# A nanobody against a DUF177 domain-containing protein

The starting design was a nanobody that met its target, a DUF177 domain-containing protein from Nitratifractor sp., with all three CDR loops and part of its framework.

Target sequence: MTVGFSKVKHTPTELNFSKGAVSIIGTLVKEGRDCAKMLSTFKADVDVICSRCGKEYLKHVEYPLELILSDGRYNNSDEIDVIEFFDGKIDITYISESEIASIQEDYNFCEDCALTEEVLEVEL

Starting nanobody: EVQLVESGGGLVQAGESLRLSCAASGSISSKYLMGWYRQPPGKQREGVAAIDSHGTEYYAESVKGRFAISKANAKNTVYLQMNSLRPEDTAVYYCKVDIPTGEYWGQGTQVTVSS

Backbone model:
């Protein structure tokens, strides 16, 4: 799914993306000449590996996904949530795939490991 | 260096509520699993609740429905709302973060629940 930067308005436009268990629902609004702001909720079921025990499990996530989407190079960046596009289009499928990959690379803990400690401290 | 500071402990009556806070140094709550552990008198330290970078919540069976974990990433702070407190919830409560270099602990805050 792609949205042309030229079609993004200065008033909020609805964004509805769904692919399998992945959804991005929210708005796009044009900011200045060369940017759009995405204010959305990201929801997915993601296959991950527990960082403590190595178990494969399905992680359900639901969180705000708020991005600056730049038409070309973004030059004023103390911002860390910026995605640059160079073909005049916002690629929502790419955003979703990038977010899934980021979750898979995170430090994830399965239910069995999330409330455990590795070694008890005997010193104070 | 990771620093965690707990607050909000105290003495309360059974059935009352307390809210614990854990203030972290840096941008830790947005990146890593943070949780609450407790050490009852004369017992081993046990996990209570945890919240991960994406807001997934984990609870020990003994506290489900009574305790709620939350966070404010803008303040790098994790909270534990403890409702319907019981004398067996009496413990020192510790905040912990799990990062790739290991686990880091706060100094703990005392919670005492009298009957």
């Amino acid at each position: 799914m792609t949205v042309g930067f030229s079609k993004v308005k200065h008033t909020p436009t609805e964004l509805n993306f769904s692919k399998g268990a992945v959804s991005i629902i929210g708005t796009l609004v044009k900011e200045g000449r060369d940017c759009a702001k995405m204010l959305s909720t990201f929801k997915a079921d993601v296959d991950v590996i527990c960082s403590r025990c190595g178990k494969e499990y399905l992680k359900h996530v639901e969180y705000p996904l708020e991005l600056i989407l730049s038409d070309g190079r973004y030059n004023n960046s103390d911002e860390i949530d910026v995605i640059e596009f160079f073909d005049g289009k916002i690629d929502i499928t790419y955003i979703s795939e990038s977010e899934i990959a980021s979750i898979q690379e995170d430090y994830n803990f399965c239910e069995d490991c999330a409330l455990t400690e590795e070694v008890l401290e005997v010193e104070l | 260096e990771v620093q965690l500071v707990e607050s909000g402990g105290g003495l309360v009556q059974a059935g009352e509520s307390l809210r614990l806070s854990c203030a972290a140094s840096g941008s830790i709550s947005s990146k890593y699993l943070m949780g609450w552990y407790r050490q009852p008198p004369g017992k081993q330290r046990e996990g209570v609740a945890a919240i991960d970078s994406h807001g997934t919540e984990y609870y020990a069976e003994s506290v489900k429905g009574r305790f709620a974990i939350s966070k404010a990433n803008a303040k790098n702070t994790v909270y534990l709302q403890m409702n319907s407190l019981r004398p067996e919830d009496t413990a020192v409560y510790y905040c912990k973060v799990d990062i790739p270099t290991g686990e880091y602990w706060g100094q703990g805050t005392q919670v005492t629940v009298s009957s």

Numbering runs sequentially along each chain, without an antibody scheme. In CDR2, Asp52 formed a salt bridge with the target's Lys59, and His54 lay between a target strand and helix. Leu33 and Tyr58 met the target loop spanning Phe109 to Leu115, while framework Tyr37, Arg45 and Trp105 gathered around the target's Glu117. From CDR3, Asp98 paired with the target's Arg52 and Pro100 rested on its Tyr107.

All structures and effects were computed, not measured, with each outcome drawn from a comparison of predicted interfaces. Every trial altered the running best nanobody and was judged against it.

## Trial 1: Tyr32Ile and His54Tyr

Together, Tyr32Ile and His54Tyr were predicted to boost binding. In CDR1, Tyr32 had made no steady contact, whereas isoleucine packed against the target's aromatic Tyr107 and Phe109. In CDR2, Tyr54 kept histidine's contacts with the target's Val61, Tyr63, Ile103 and Asp106, adding packing on Asp106 and a backbone hydrogen bond to Glu62. The extra burial plausibly outweighed the loss of Asp98's salt bridge. Both substitutions were carried forward.

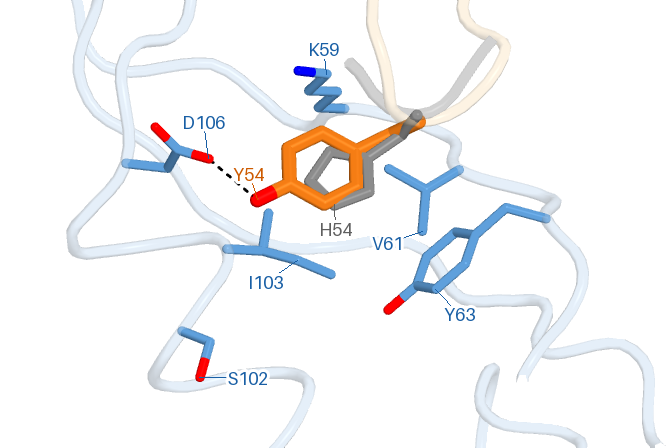
His54Tyr near the target's Val61, Tyr63, Ile103 and Asp106, with the old side chain gray, the new one orange and target residues blue. Here and below, any dashes link polar atoms that lie close in one sampled model; the text follows the consensus of the predictions, so the two can differ.

## Trial 2: Asp52Glu and Tyr59Phe

Computed binding went down with Asp52Glu and Tyr59Phe in CDR2. Glutamate preserved the salt bridge to the target's Lys59 and reached the backbone of Phe109, while binder position 59 stayed peripheral. However, Ile32 lost its packing and Tyr54 left the target's Val61, suggesting a less snug fit. Neither was kept.

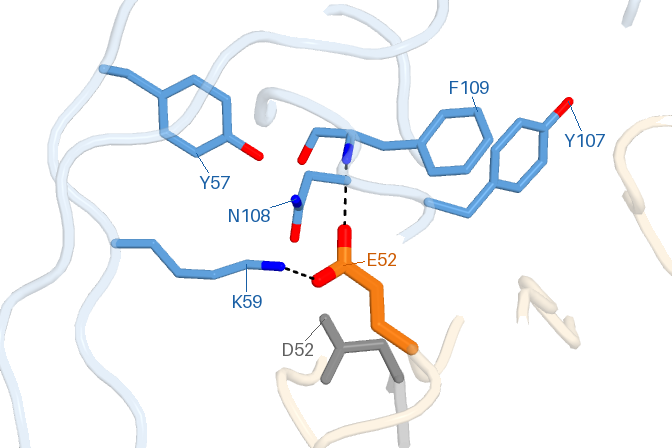
Asp52Glu beside the target's Lys59 and Phe109.

## Trial 3: Tyr58Gln, Lys96Asn and Thr101Asn

The variant with Tyr58Gln, Lys96Asn and Thr101Asn was expected to be a weaker binder. In CDR2, glutamine retained tyrosine's hydrogen bond to the target's Phe109 backbone but no longer covered Leu115. Neither CDR3 asparagine held a contact, whereas Thr101 had packed on the target's Leu124. The running best stood.

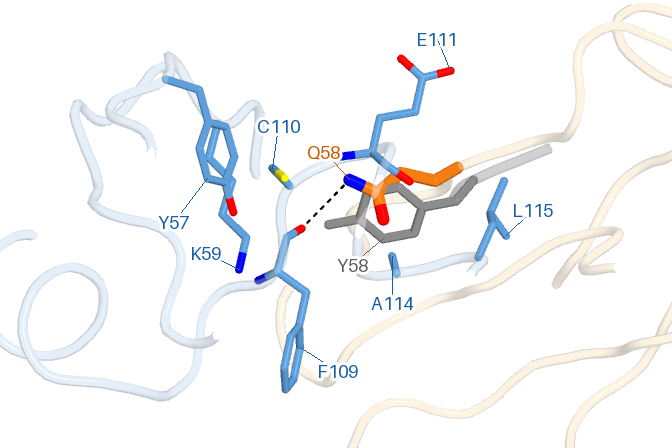
Tyr58Gln near the target's Phe109, Glu111, Ala114 and Leu115.

## Trial 4: Leu33Phe, Tyr58Met and Ile99Val

Leu33Phe, Tyr58Met and Ile99Val were predicted to diminish binding sharply. CDR1's Phe33 still met the target's Phe109 but lost Ala114, and Met58 gave up both Leu115 and the backbone hydrogen bond. Position 99 in CDR3 remained marginal. Reshaping two neighbours of one target loop may have spoiled the fit, and the set was dropped.

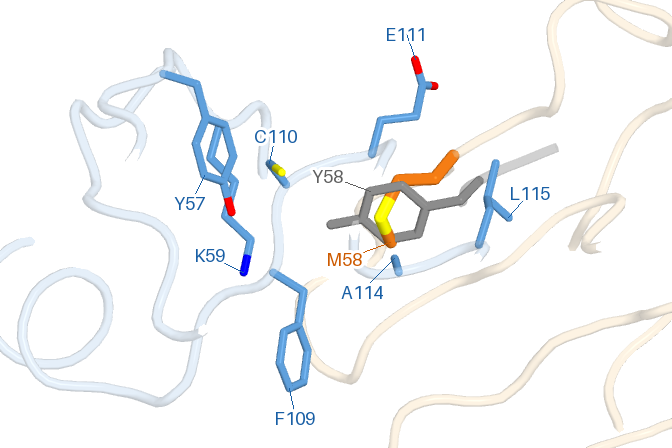
Tyr58Met facing the target's Phe109, Glu111, Ala114 and Leu115.

## Trial 5: Asp52Trp, Tyr58Asn and Thr101Val

With Asp52Trp, Tyr58Asn and Thr101Val, the nanobody was predicted to bind far worse. It could not be placed reliably on the target, so its contacts were unknown. A bulky indole replacing the partner of the target's Lys59, along with removal of the ring at 58, was a plausible cause. Nothing was retained.

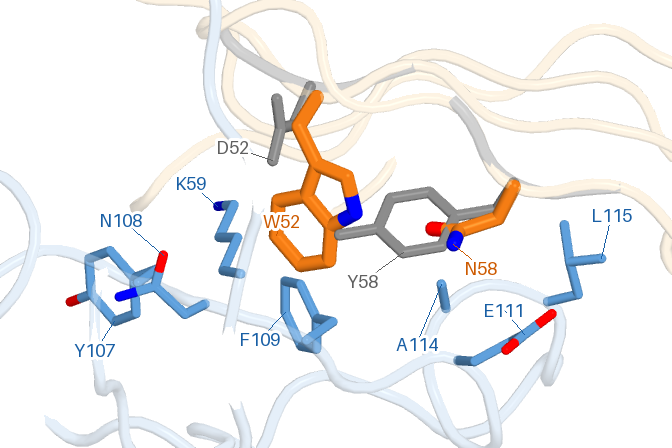
Tyr58Asn and Asp52Trp, laid onto the earlier design's pose, near the target's Lys59, Phe109 and Leu115.

## Trial 6: Tyr58Phe and Glu103Ala

Tyr58Phe with Glu103Ala was predicted to be damaging. Phenylalanine kept the packing on the target's Glu111, Ala114 and Leu115 but lacked the hydroxyl for bonding to Phe109. In CDR3, alanine gave up only glancing contacts. Ile32's packing and Tyr54's backbone bond also disappeared, leaving the cause unresolved. The pair was discarded.

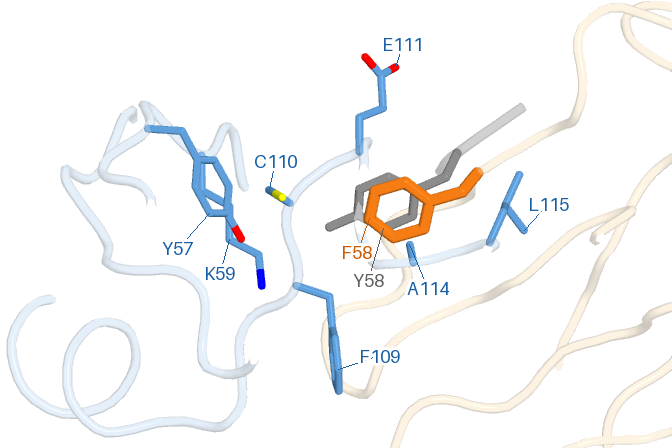
Tyr58Phe against the target's Phe109, Glu111, Ala114 and Leu115.

## Trial 7: Asp52Gln and Tyr59Asn

Asp52Gln and Tyr59Asn left computed binding about level. Glutamine traded the salt bridge for packing on the target's Lys59 and a hydrogen bond to the Phe109 backbone, and the binder's Ser53 also bonded to Lys59. These polar contacts apparently compensated for the missing charge and for Ile32's lost packing. Asn59 stayed at the rim, and the running best was unchanged.

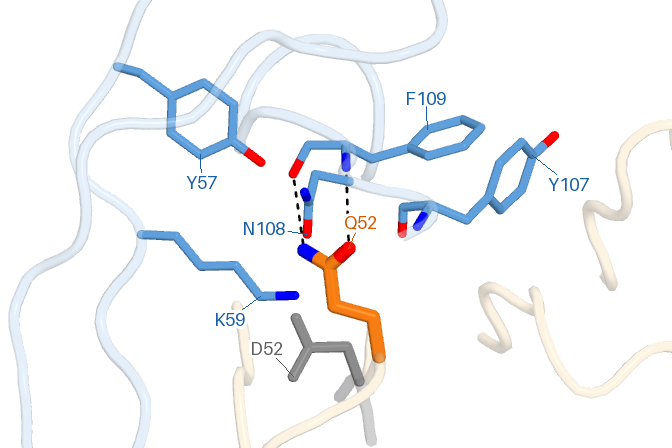
Asp52Gln alongside the target's Lys59 and Phe109.

## Trial 8: Tyr54His and Tyr58Ile

Predicted binding fell after Tyr54His and Tyr58Ile. Histidine still bonded to the target's Asp106 but lost Val61 and the Glu62 backbone. Isoleucine covered Glu111, Ala114 and Leu115 without tyrosine's hydrogen bond. Shrinking both CDR2 side chains probably loosened the fit, so both tyrosines stayed.

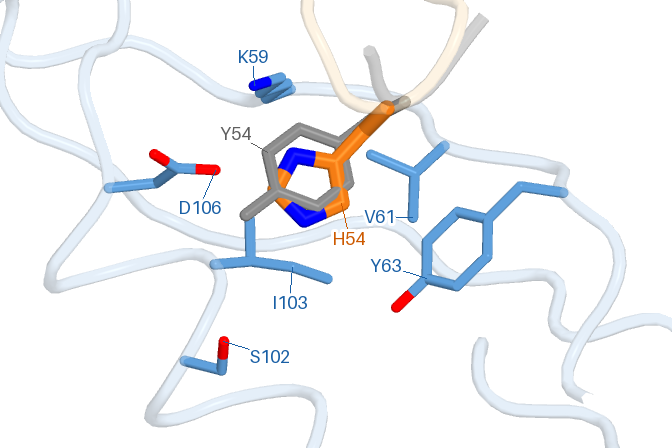
Tyr54His among the target's Val61, Tyr63, Ile103 and Asp106.

## Trial 9: Leu33Ala and Gly55Ser

Leu33Ala and Gly55Ser gave what was expected to be a weaker binder. Alanine was too short to reach the target's Phe109 and Ala114, whereas CDR2's Ser55, like glycine, only grazed Glu62. The lost hydrophobic packing seemed the likelier cause. Neither was adopted.

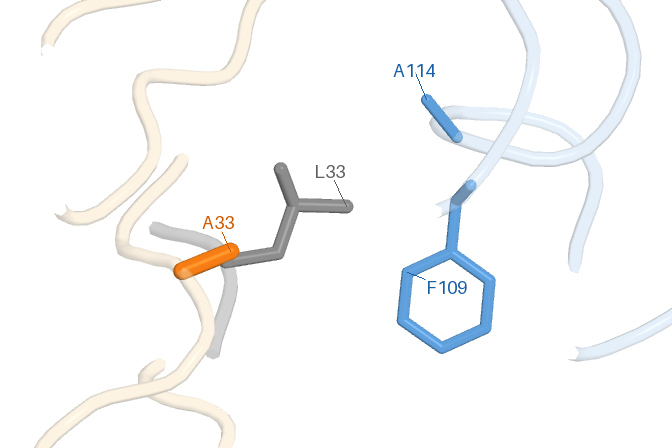
Leu33Ala opposite the target's Phe109 and Ala114.

## Trial 10: Ala50Pro and Tyr59Lys

The CDR2 pair Ala50Pro and Tyr59Lys was predicted to diminish binding. Proline packed on the target's Leu115, which alanine had only brushed, but framework Tyr37 lost that same contact. The new lysine stayed peripheral. With two backbone-directed hydrogen bonds also gained, the contacts did not explain the decline. The pair was set aside.

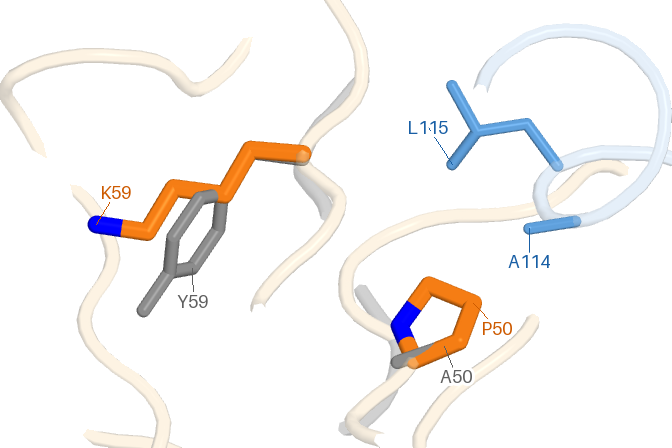
Ala50Pro and Tyr59Lys near the target's Ala114 and Leu115.

## Trial 11: Gly55Leu, Tyr58Phe and Asp98Glu

Computed binding went up with Gly55Leu, Tyr58Phe and Asp98Glu. Leucine gave CDR2 a new nonpolar contact with the target's Tyr63. Phe58 replaced its hydrogen bond to Phe109 with packing, and CDR3's longer Glu98 regained the salt bridge to the target's Arg52, although two bonds to the target strand were lost. Since Tyr58Phe had also appeared in trial 6, its value could not be separated from its partners'. All three entered the running best.

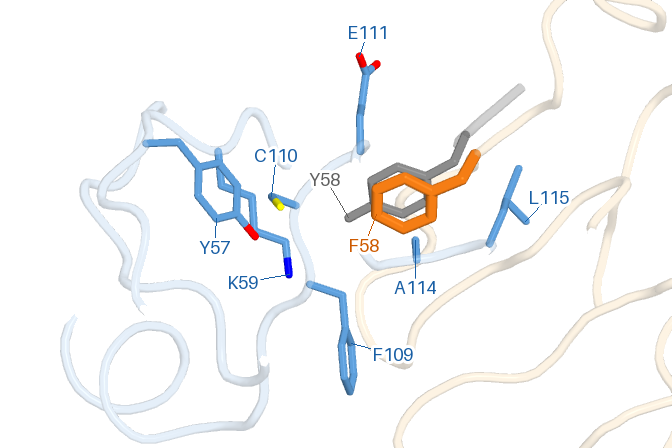
Tyr58Phe beside the target's Phe109, Glu111, Ala114 and Leu115.

## Trial 12: Ile32Thr and Ser53Thr

The nanobody carrying Ile32Thr and Ser53Thr was predicted to bind worse. The smaller, more polar Thr32 lost the target's Tyr107 and Phe109, while position 53 in CDR2 still only skimmed Asp106. This suggested that the aromatic patch preferred a larger aliphatic partner. Both were dropped.

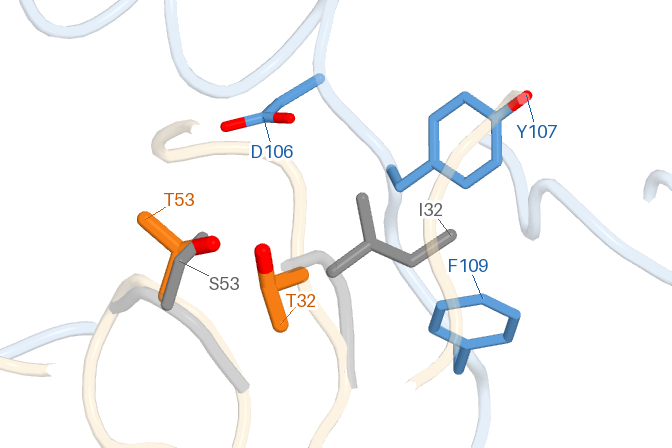
Ile32Thr and Ser53Thr near the target's Asp106, Tyr107 and Phe109.

## Trial 13: Asp52Gly and Tyr59Asn

Asp52Gly with Tyr59Asn was predicted to be severely damaging. Glycine offered the target's Lys59 nothing, Asn59 remained marginal, and CDR1 lost packing at Ile32 and Leu33. Tyr59Asn had been tolerated beside Gln52 in trial 7, which pointed to the missing side chain at 52, although the backgrounds differed. The running best held.

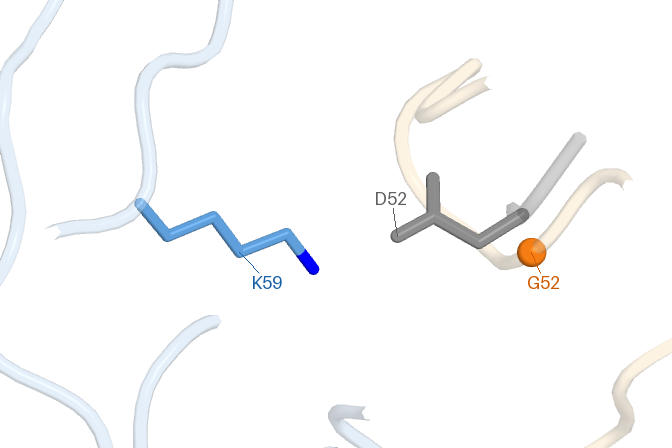
Asp52Gly next to the target's Lys59.

## Trial 14: Ile32Arg, Ser53Gly and Tyr54Ser

Computed binding dropped steeply with Ile32Arg, Ser53Gly and Tyr54Ser. Arginine made only fleeting contact with the target's Tyr107. Ser54 lost the packing on Tyr63 and Ile103 and the bond to Asp106, while position 53 changed little. Two hydrophobic anchors had apparently gone at once, and the set was discarded.

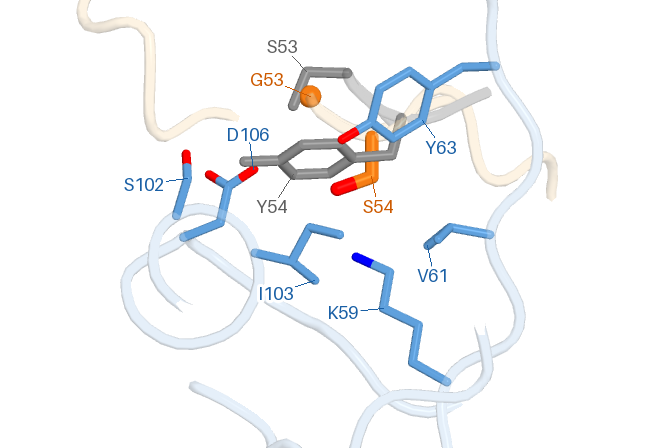
Tyr54Ser and Ser53Gly near the target's Tyr63, Ile103 and Asp106.

## Trial 15: Ala50Ile, Leu55Val and Pro100Glu

Ala50Ile, Leu55Val and Pro100Glu were expected to yield a much weaker binder. Ile50 gained packing on the target's Leu115, but Leu33 lost Ala114, and the shorter Val55 scarcely reached Tyr63. Glu100 still lay on the target's Tyr107, though it exchanged a rigid ring for a charge near an acidic loop. Any of these could have contributed, and none was kept.

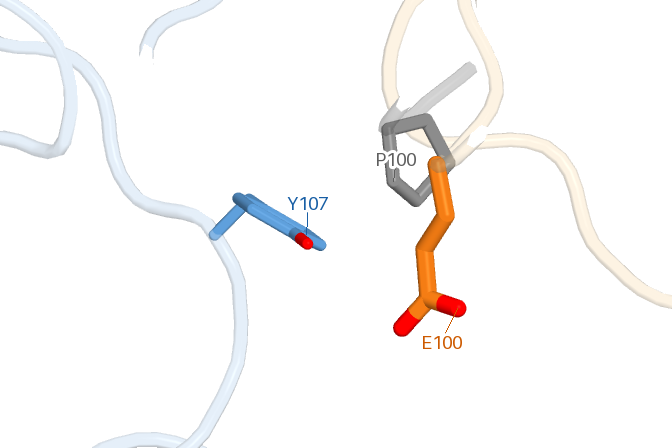
Pro100Glu against the target's Tyr107.

## Trial 16: Ser30Arg, Thr56Val and Thr101Glu

The combination of Ser30Arg, Thr56Val and Thr101Glu was predicted to be advantageous. In CDR1, arginine formed a salt bridge to the target's Asp106, where serine had made no contact. In CDR2, valine turned a light touch into packing on the target's Lys59, presumably along its aliphatic stem. Position 101 had no steady contact before or after. All three were carried forward.

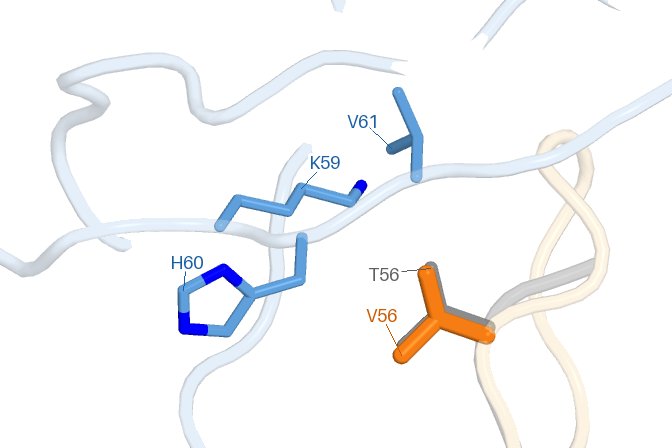
Thr56Val beside the target's Lys59, His60 and Val61.

## Trial 17: Ile32Val, Ala50Gly and Tyr54Val

With Ile32Val, Ala50Gly and Tyr54Val, predicted binding went down markedly. Val32 missed the target's Tyr107 and Phe109, and Gly50 remained marginal. Val54 packed on Val61 and Tyr63 but lost Lys59, Ile103 and Asp106, and Arg30's salt bridge broke. Hydrophobicity without enough reach seemed insufficient, and the running best stood.

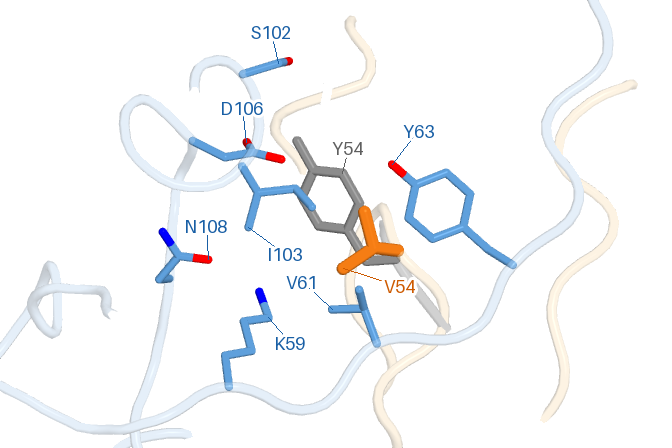
Tyr54Val among the target's Val61, Tyr63, Ile103 and Asp106.

## Trial 18: Arg30Thr and Pro100Arg

Arg30Thr and Pro100Arg were predicted to weaken binding. Threonine lost the salt bridge to the target's Asp106, while Arg100 packed on Tyr107 as proline had. The missing charge pair was the visible loss, though added CDR3 flexibility may also have mattered. Neither was retained.

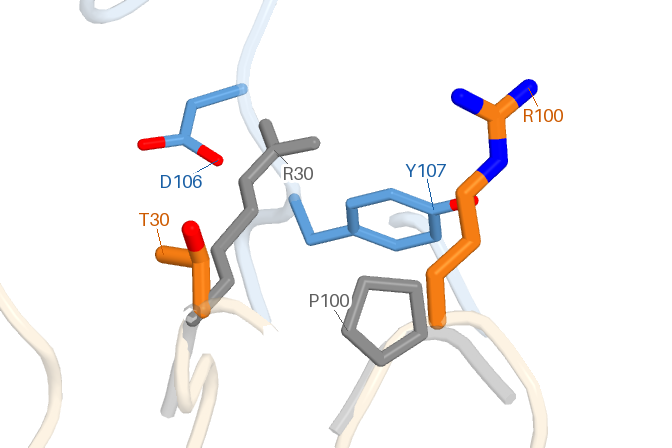
Pro100Arg and Arg30Thr near the target's Asp106 and Tyr107.

## What the target wants from a binder

The best design came from trial 16 and was predicted, with a confidently modelled interface, to bind far better than the start. It carried Ser30Arg, Tyr32Ile, His54Tyr, Gly55Leu, Thr56Val, Tyr58Phe, Asp98Glu and Thr101Glu.

Final nanobody: EVQLVESGGGLVQAGESLRLSCAASGSISRKILMGWYRQPPGKQREGVAAIDSYLVEFYAESVKGRFAISKANAKNTVYLQMNSLRPEDTAVYYCKVEIPEGEYWGQGTQVTVSS

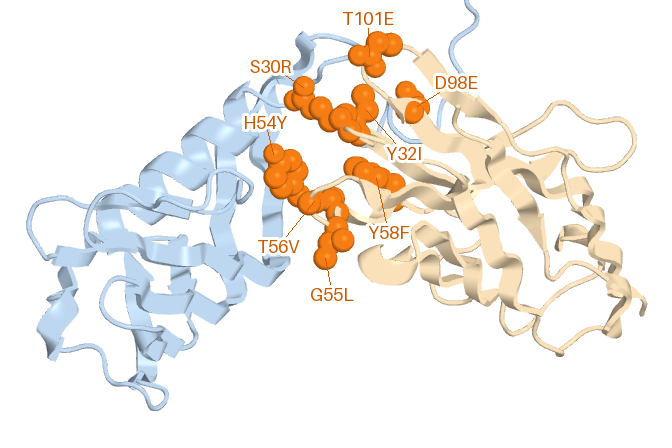
The final complex, with the target pale blue, the binder pale orange and side chains that differ from the start as orange spheres.

Substitutions always came in groups, so individual preferences remained inferences. The predictions favored well-sized hydrophobic side chains on two patches. Along the target's loop, the binder's Ile32, Leu33 and Pro100 covered Tyr107, Phe109 and Ala114, while an aromatic ring at 58 covered Glu111, Ala114 and Leu115. At the target's strand and helix, Tyr54 spanned Tyr63, Ile103 and Asp106, supported by Leu55 on Tyr63 and Val56 on Lys59.

Around these, the predictions favored complementary charges: the binder's Arg30 for the target's Asp106, Glu98 for its Arg52, and framework Arg45 for its Glu117, beside the untested Tyr37 and Trp105. The target's Lys59 was suited by aspartate at binder position 52, with glutamine apparently tolerated.

The predictions disfavored variants that shrank Ile32, Leu33, Tyr54 or Leu55, removed the ring at 58, or placed glycine, glutamate or tryptophan at 52. Variants with phenylalanine at 33, a charge at 32 or 100, or any tested replacement of Ala50 were also predicted to bind worse.